Researcher: The target is a DUF3888 domain-containing protein from Clostridium: MMLLRPTIQQGVDDYYKRYFTETPGVGSGPVEILDIRKDSNGGYDITVNVLPYYGPHNSVGKDQMLLYVTENSTEIKSFQHLESYEIYGSYQDYIIQWPPS

The starting minibinder is: SSLREAFREILLMIVPEEALEESPDGFELKSTNLSSKTRDAAQIGIKAYQEGGNDPEKVVKDLEKQAPENPFAGLFLLLLRRALSQ

A model of the two together, with the target as the first chain:
């Protein structure tokens, strides 16, 4: 019903698919709002940080997105990988190659 | 109710599930580990829900009054309209 998290997950999947055999999830994890700006068309430019993860709480990265949100749509205008974190246990088997840091 | 469900969905996009507590009267934030912007955004929604008393028109009008001066209220209103239209 709410469209922000599916779009955020798509951005994460598109970035991580070349690095991991299973892309990490955003699930119900935190989405940190850094900035909100309304444009002249009534849409919102929203800058967010997300912490994609495996399992209960093995965050694998910190990623920043610029989202454009209207009453009918959500789109990703930019994606920036900020940090990579250590992956533990059997999740290490997902690694194809590490993202550039 | 459909209003409560919409608010829950929007709030859970902003805060983790473990940070949000639901009661008969509304929502509360359990954790202090949220950034100030994240906490402020969630509190706008929580207060609008508490003051609206299960009346979607009252909640929408309250957020409409706030939106010109507060982008968090404007964003919350936009997301609420999307949720209620479904």
């Amino acid at each position: 019903m709410m469209l922000l998290r599916p779009t955020i997950q798509q951005g994460v999947d598109d970035y991580y698919k070349r690095y991991f055999t299973e892309t990490p999830g955003v699930g119900s994890g935190p989405v940190e709002i850094l900035d909100i700006r309304k444009d002249s068309n009534g849409g919102y430019d929203i800058t967010v940080n997300v912490l994609p993860y495996y399992g209960p709480h093995n965050s694998v990265g910190k990623d920043q997105m610029l989202l454009y949100v209207t009453e009918n749509s959500t789109e990703i205008k930019s994606f920036q990988h900020l940090e990579s974190y250590e992956i533990y246990g059997s999740y290490q088997d997902y690694i194809i190659q590490w993202p550039p840091s | 109710s459909s209003l409560r469900e919409a608010f829950r969905e929007i709030l859970l996009m902003i805060v983790p599930e473990e940070a949000l507590e639901e009661s008969p009267d509304g929502f509360e934030l359990k954790s202090t580990n949220l950034s100030s912007k994240t906490r402020d955004a969630a509190q706008i929604g929580i207060k609008a829900y508490q003051e609206g008393g299960n009346d979607p028109e009252k909640v929408v009008k309250d957020l409409e009054k706030q939106a010109p001066e507060n982008p968090f209220a404007g964003l919350f209103l936009l997301l609420l309209r999307r949720a209620l239209s479904q």

Where do they meet?

Modeller: The binder's first and fourth helices cover the target's N-terminal residues and a strand surface including Ile36, Tyr44 and Thr70. All structures and binding changes here come from computation, not measurement.

Researcher: Edits are to the binder, and the parent is the best design so far. What about K37Q+G74Y? Lys37 hydrogen-bonds to the target's Leu34 backbone, and Gly74 grazes its Tyr44.

Modeller: Predicted affinity decreases sharply. No reliable complex emerges, and this variant cannot separate the edits.

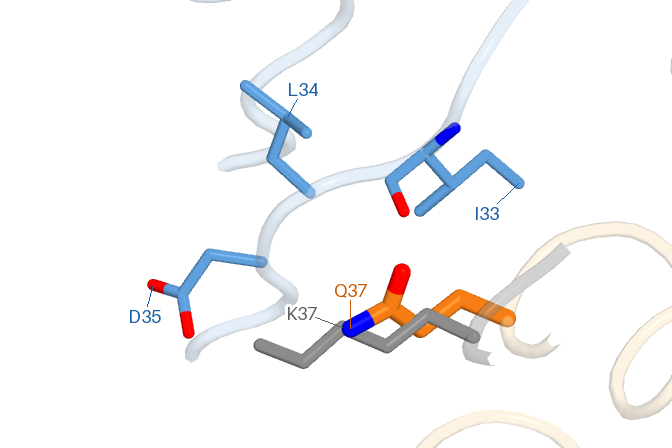
K37Q near target Ile33, Leu34 and Asp35, with the old side chain gray, the new orange and the target blue. These views use one predicted model apiece and draw its polar contacts as dashes; a bond that most other predictions lack is treated as absent in the text.

Researcher: And M13V+R82H? Met13 lies against target Leu3, Leu4 and Arg5, while Arg82 hydrogen-bonds to target Thr70, Ser73 and Thr74.

Modeller: The modelled interface deteriorates. Val13 loses Leu3, and His82 turns to the target's Met1 and Met2. Both are probably too short for the original contacts.

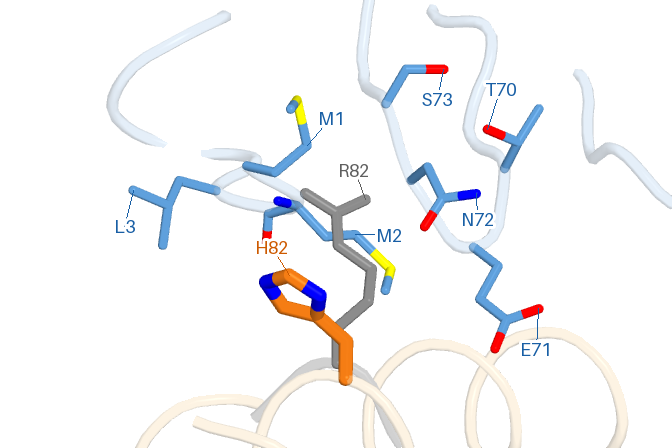
R82H with target Met1 to Leu3 and Thr70 to Ser73.

Researcher: L78H+A83V? Leu78 rests on target Tyr44, Thr70 and Glu71, and Ala83 brushes Met1.

Modeller: The pair is predicted to be harmless, without helping. His78 keeps those neighbours and hydrogen-bonds to the target's Gly42 backbone, while Val83 skims Leu3. Binder Leu75 loses Tyr44, so gains may offset losses.

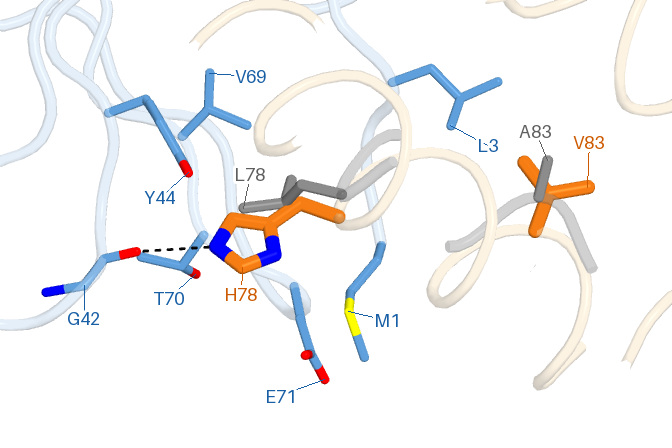
L78H+A83V with target Met1, Leu3, Gly42, Tyr44, Thr70 and Glu71.

Researcher: P71N replaces a fourth-helix proline touching target Ile36. What happens?

Modeller: Predicted affinity increases, and this becomes the parent. Asn71 keeps the contact and adds a hydrogen bond to Ile36's backbone, which proline cannot donate. That likely explains the gain.

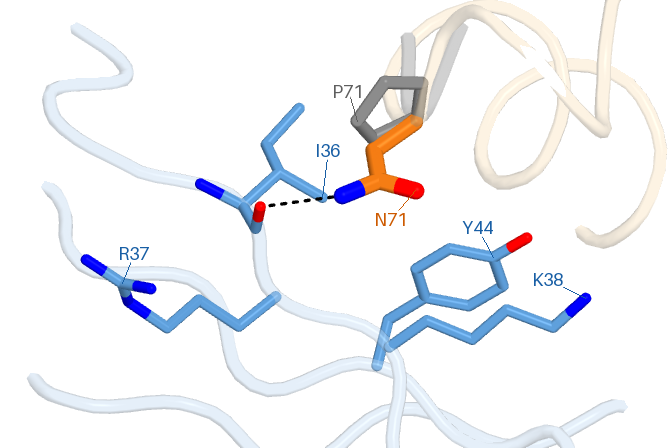
P71N beside target Ile36, Arg37, Lys38 and Tyr44.

Researcher: How about G74N alone, at the glycine near target Tyr44?

Modeller: It is predicted to be very harmful. The binder finds no dependable placement, suggesting there is little room for a side chain.

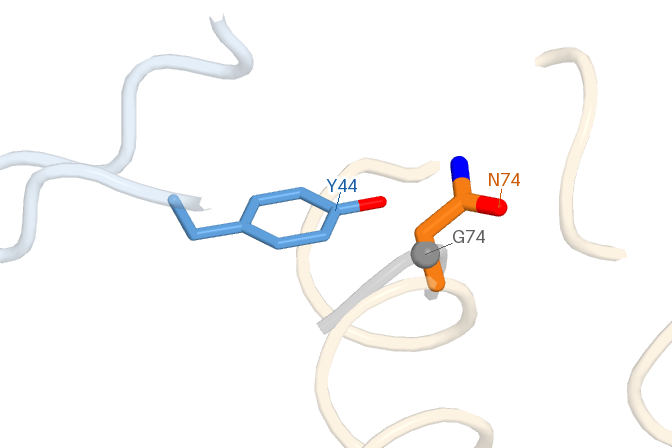
G74N beside target Tyr44.

Researcher: M13L+L78V? Met13 now touches target Leu3 and Leu4, and Leu78 still meets Tyr44, Thr70 and Glu71.

Modeller: The modelled interface improves greatly, so both edits carry forward. Leu13 contacts Leu3, Leu4 and Arg5, and forms a backbone-to-backbone hydrogen bond with target Val31. Val78 keeps its partners, and binder Arg82 gains a bond to Glu71's backbone. The hydrophobic replacements may seat both helices better, though neither can be credited alone.

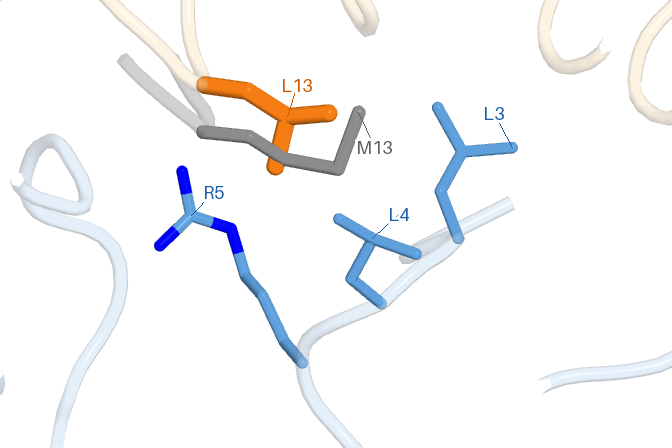
M13L against target Leu3, Leu4 and Arg5.

Researcher: What of I14M+K37R+Q86N? Ile14 leans on target Ile33, while Lys37 and Gln86 only skim Leu34 and Met1, respectively.

Modeller: Predicted affinity decreases. Met14 keeps Ile33, the binder's Arg37 hydrogen-bonds to Leu34's backbone, and Asn86 makes no lasting contact. These contacts don't explain the decline.

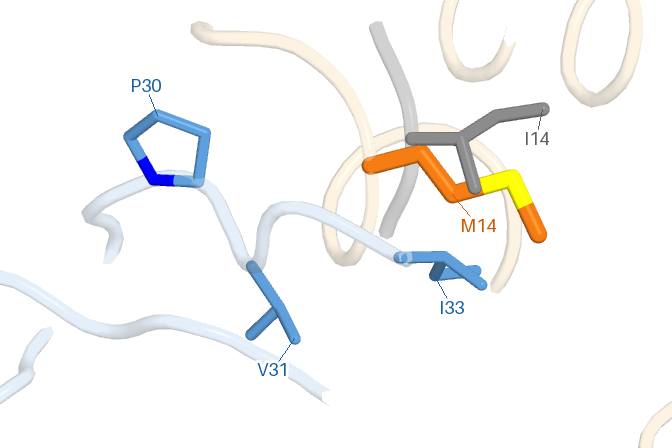
I14M near target Pro30, Val31 and Ile33.

Researcher: E9K+F72Y+G74K? Glu9 touches target Met1 and Leu3, Phe72 touches Ile36, and Gly74 sits near Tyr44.

Modeller: The modelled interface deteriorates badly. Lys9 and Tyr72 hydrogen-bond to the backbones of target Met1 and Ile33, respectively, and Lys74 meets Ile36. However, binder Leu75 loses Val69, and Arg81 and Arg82 lose interactions with Glu71. Lys74 may displace the helix, though it isn't isolated here.

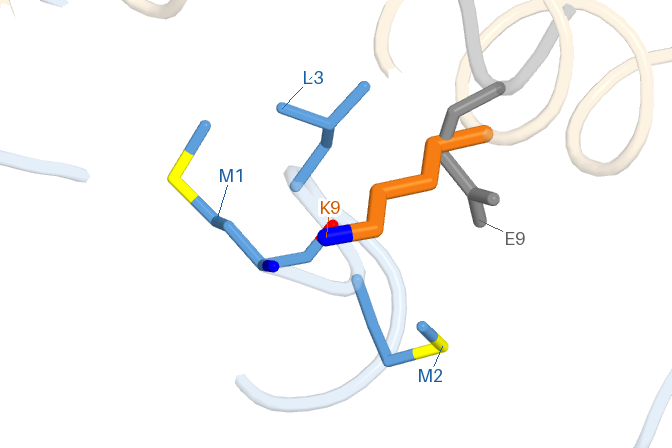
E9K beside target Met1, Met2 and Leu3.

Researcher: And S1R, where the terminal serine has no persistent target contact?

Modeller: Predicted affinity is essentially unchanged, and the parent stays. Arg1 merely brushes target Met1, probably too peripheral to matter.

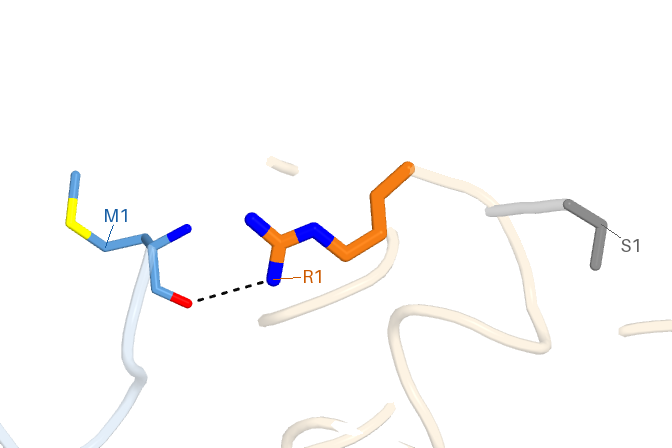
S1R near target Met1, with the old binder overlaid on the new pose.

Researcher: K37Y+L79M? Lys37 grazes target Leu34, and Leu79 sits against Leu4.

Modeller: Together they are predicted to be harmful. Tyr37 reaches target Ile33 and Met79 adds Leu3, but binder Arg82 loses its bond to Glu71's backbone. The extra packing may disturb that polar anchor.

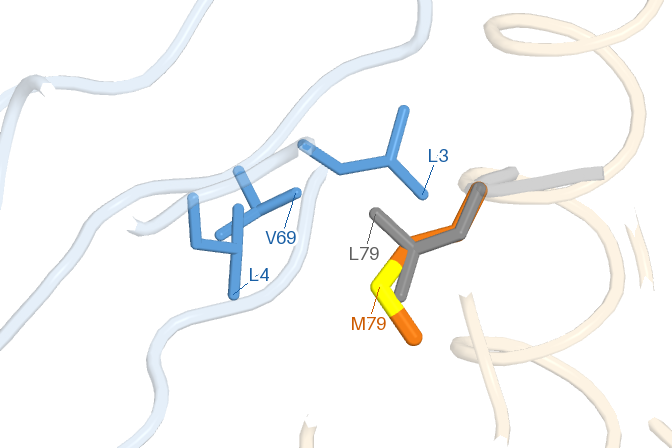
L79M with target Leu3, Leu4 and Val69.

Researcher: A6L+R81V? Ala6 lightly touches target Met1, and Arg81 forms a salt bridge with Glu71.

Modeller: Predicted affinity decreases. Leu6 adds no real contact, and Val81 touches Glu71 but cannot pair with its charge. Binder Leu13 also loses Leu3 and its Val31 bond. Either region could be responsible.

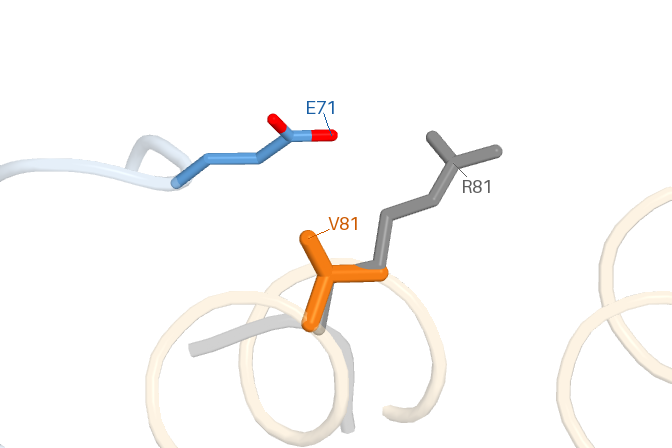
R81V beside target Glu71.

Researcher: What does G74F do, putting a ring where glycine skims target Tyr44?

Modeller: The modelled interface deteriorates severely, leaving no credible docked arrangement. Since polar asparagine fares similarly, size seems more important than polarity.

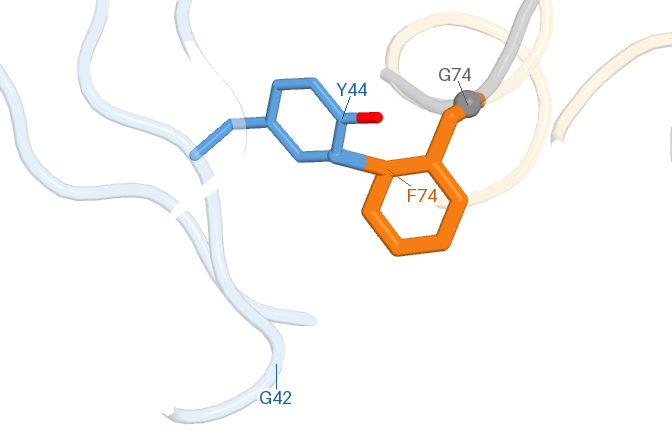
G74F near target Gly42 and Tyr44.

Researcher: And G74Y+L79K, changing that glycine along with the leucine against target Leu4?

Modeller: Predicted affinity decreases steeply, again without a trustworthy complex. Tyr74 likely crowds the interface, and Lys79 would put charge against a hydrophobic partner, but their effects are inseparable.

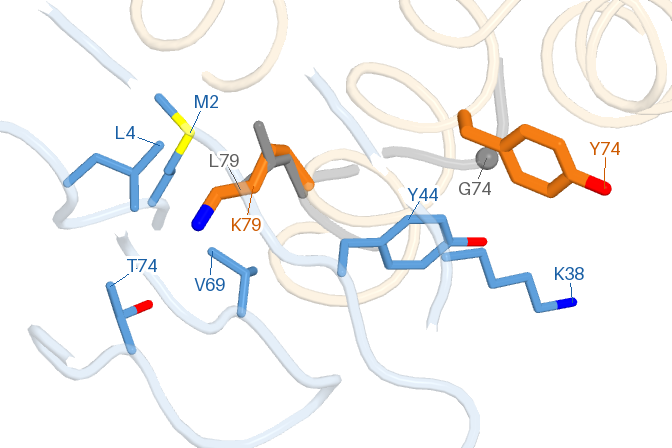
G74Y+L79K with target Leu4, Tyr44 and Val69.

Researcher: A6I+D62N+F72Y? Ala6 brushes target Met1, Asp62 has no stable target contact, and Phe72 rests on Ile36.

Modeller: The set is predicted to be helpful and becomes the parent. Ile6 still only brushes Met1, Asn62 stays clear, Tyr72 keeps Ile36, and binder Leu79 picks up Leu3. Such small changes leave the cause unclear.

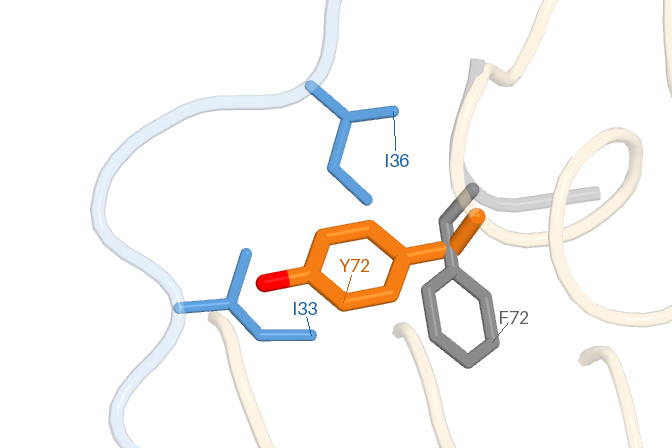
F72Y with target Ile33 and Ile36.

Researcher: V15I+N71W? Val15 grazes target Pro30, while Asn71 touches Tyr44 and hydrogen-bonds to Ile36's backbone.

Modeller: The modelled interface deteriorates. Ile15 changes little. Trp71 spreads across target Ile36, Arg37, Lys38 and Tyr44, but the hydrogen bond disappears and binder Leu75 loses Ile36. Broader contact apparently doesn't compensate.

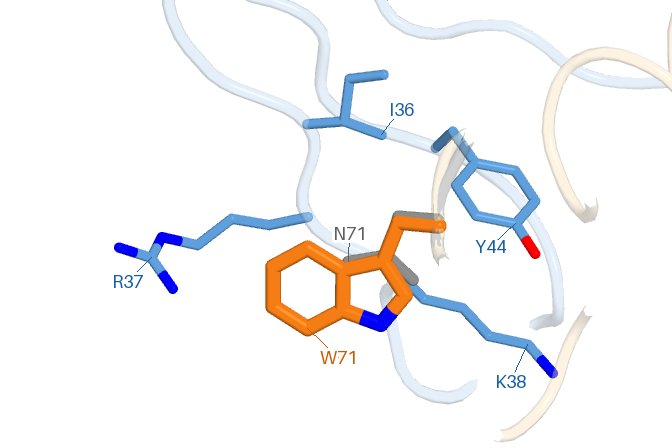
N71W against target Ile36, Arg37, Lys38 and Tyr44.

Researcher: L75K? That leucine nestles among target Ile36, Ile46 and Val69.

Modeller: It is predicted to be highly harmful. No convincing binding mode remains, probably because burying lysine's charge in this hydrophobic patch is costly.

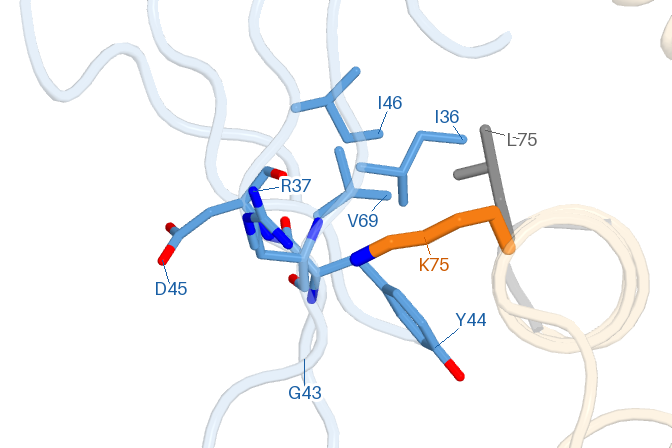
L75K near target Ile36, Ile46 and Val69, with the variant overlaid on the earlier design's pose.

Researcher: Which design is best overall?

Modeller: The one carrying A6I+M13L+D62N+P71N+F72Y+L78V, with a confidently modelled interface and predicted affinity far above the start: SSLREIFREILLLIVPEEALEESPDGFELKSTNLSSKTRDAAQIGIKAYQEGGNDPEKVVKNLEKQAPENNYAGLFLVLLRRALSQ

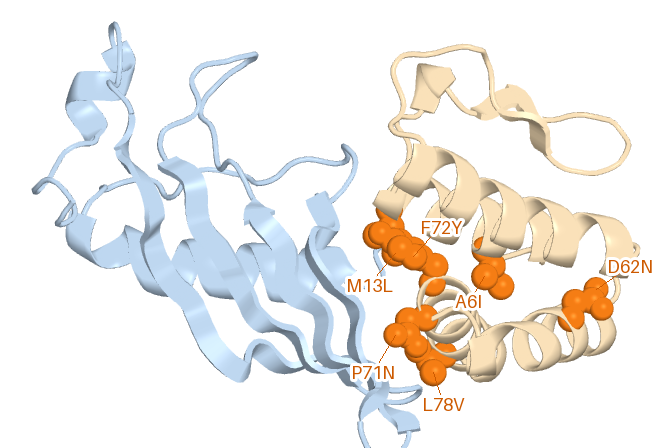
The final complex, target pale blue and binder pale orange, with side chains that differ from the start as orange spheres.

Researcher: What does this target want from a binder?

Modeller: The predictions favor hydrophobic side chains on two patches: binder Leu13 and Leu79 against the target's Leu3 and Leu4 region, and Leu75 against Ile36, Ile46 and Val69. An aromatic residue at binder position 72 and valine at 78 flank Leu75.

They also favor polar anchors: binder Asn71 bonding to Ile36's backbone, Arg81 beside target Glu71, and Arg82 bonding to target Thr70, Glu71, Ser73 and Thr74. Keep glycine at binder position 74, and avoid charge at 75 or bulk that adds contacts at the expense of those anchors.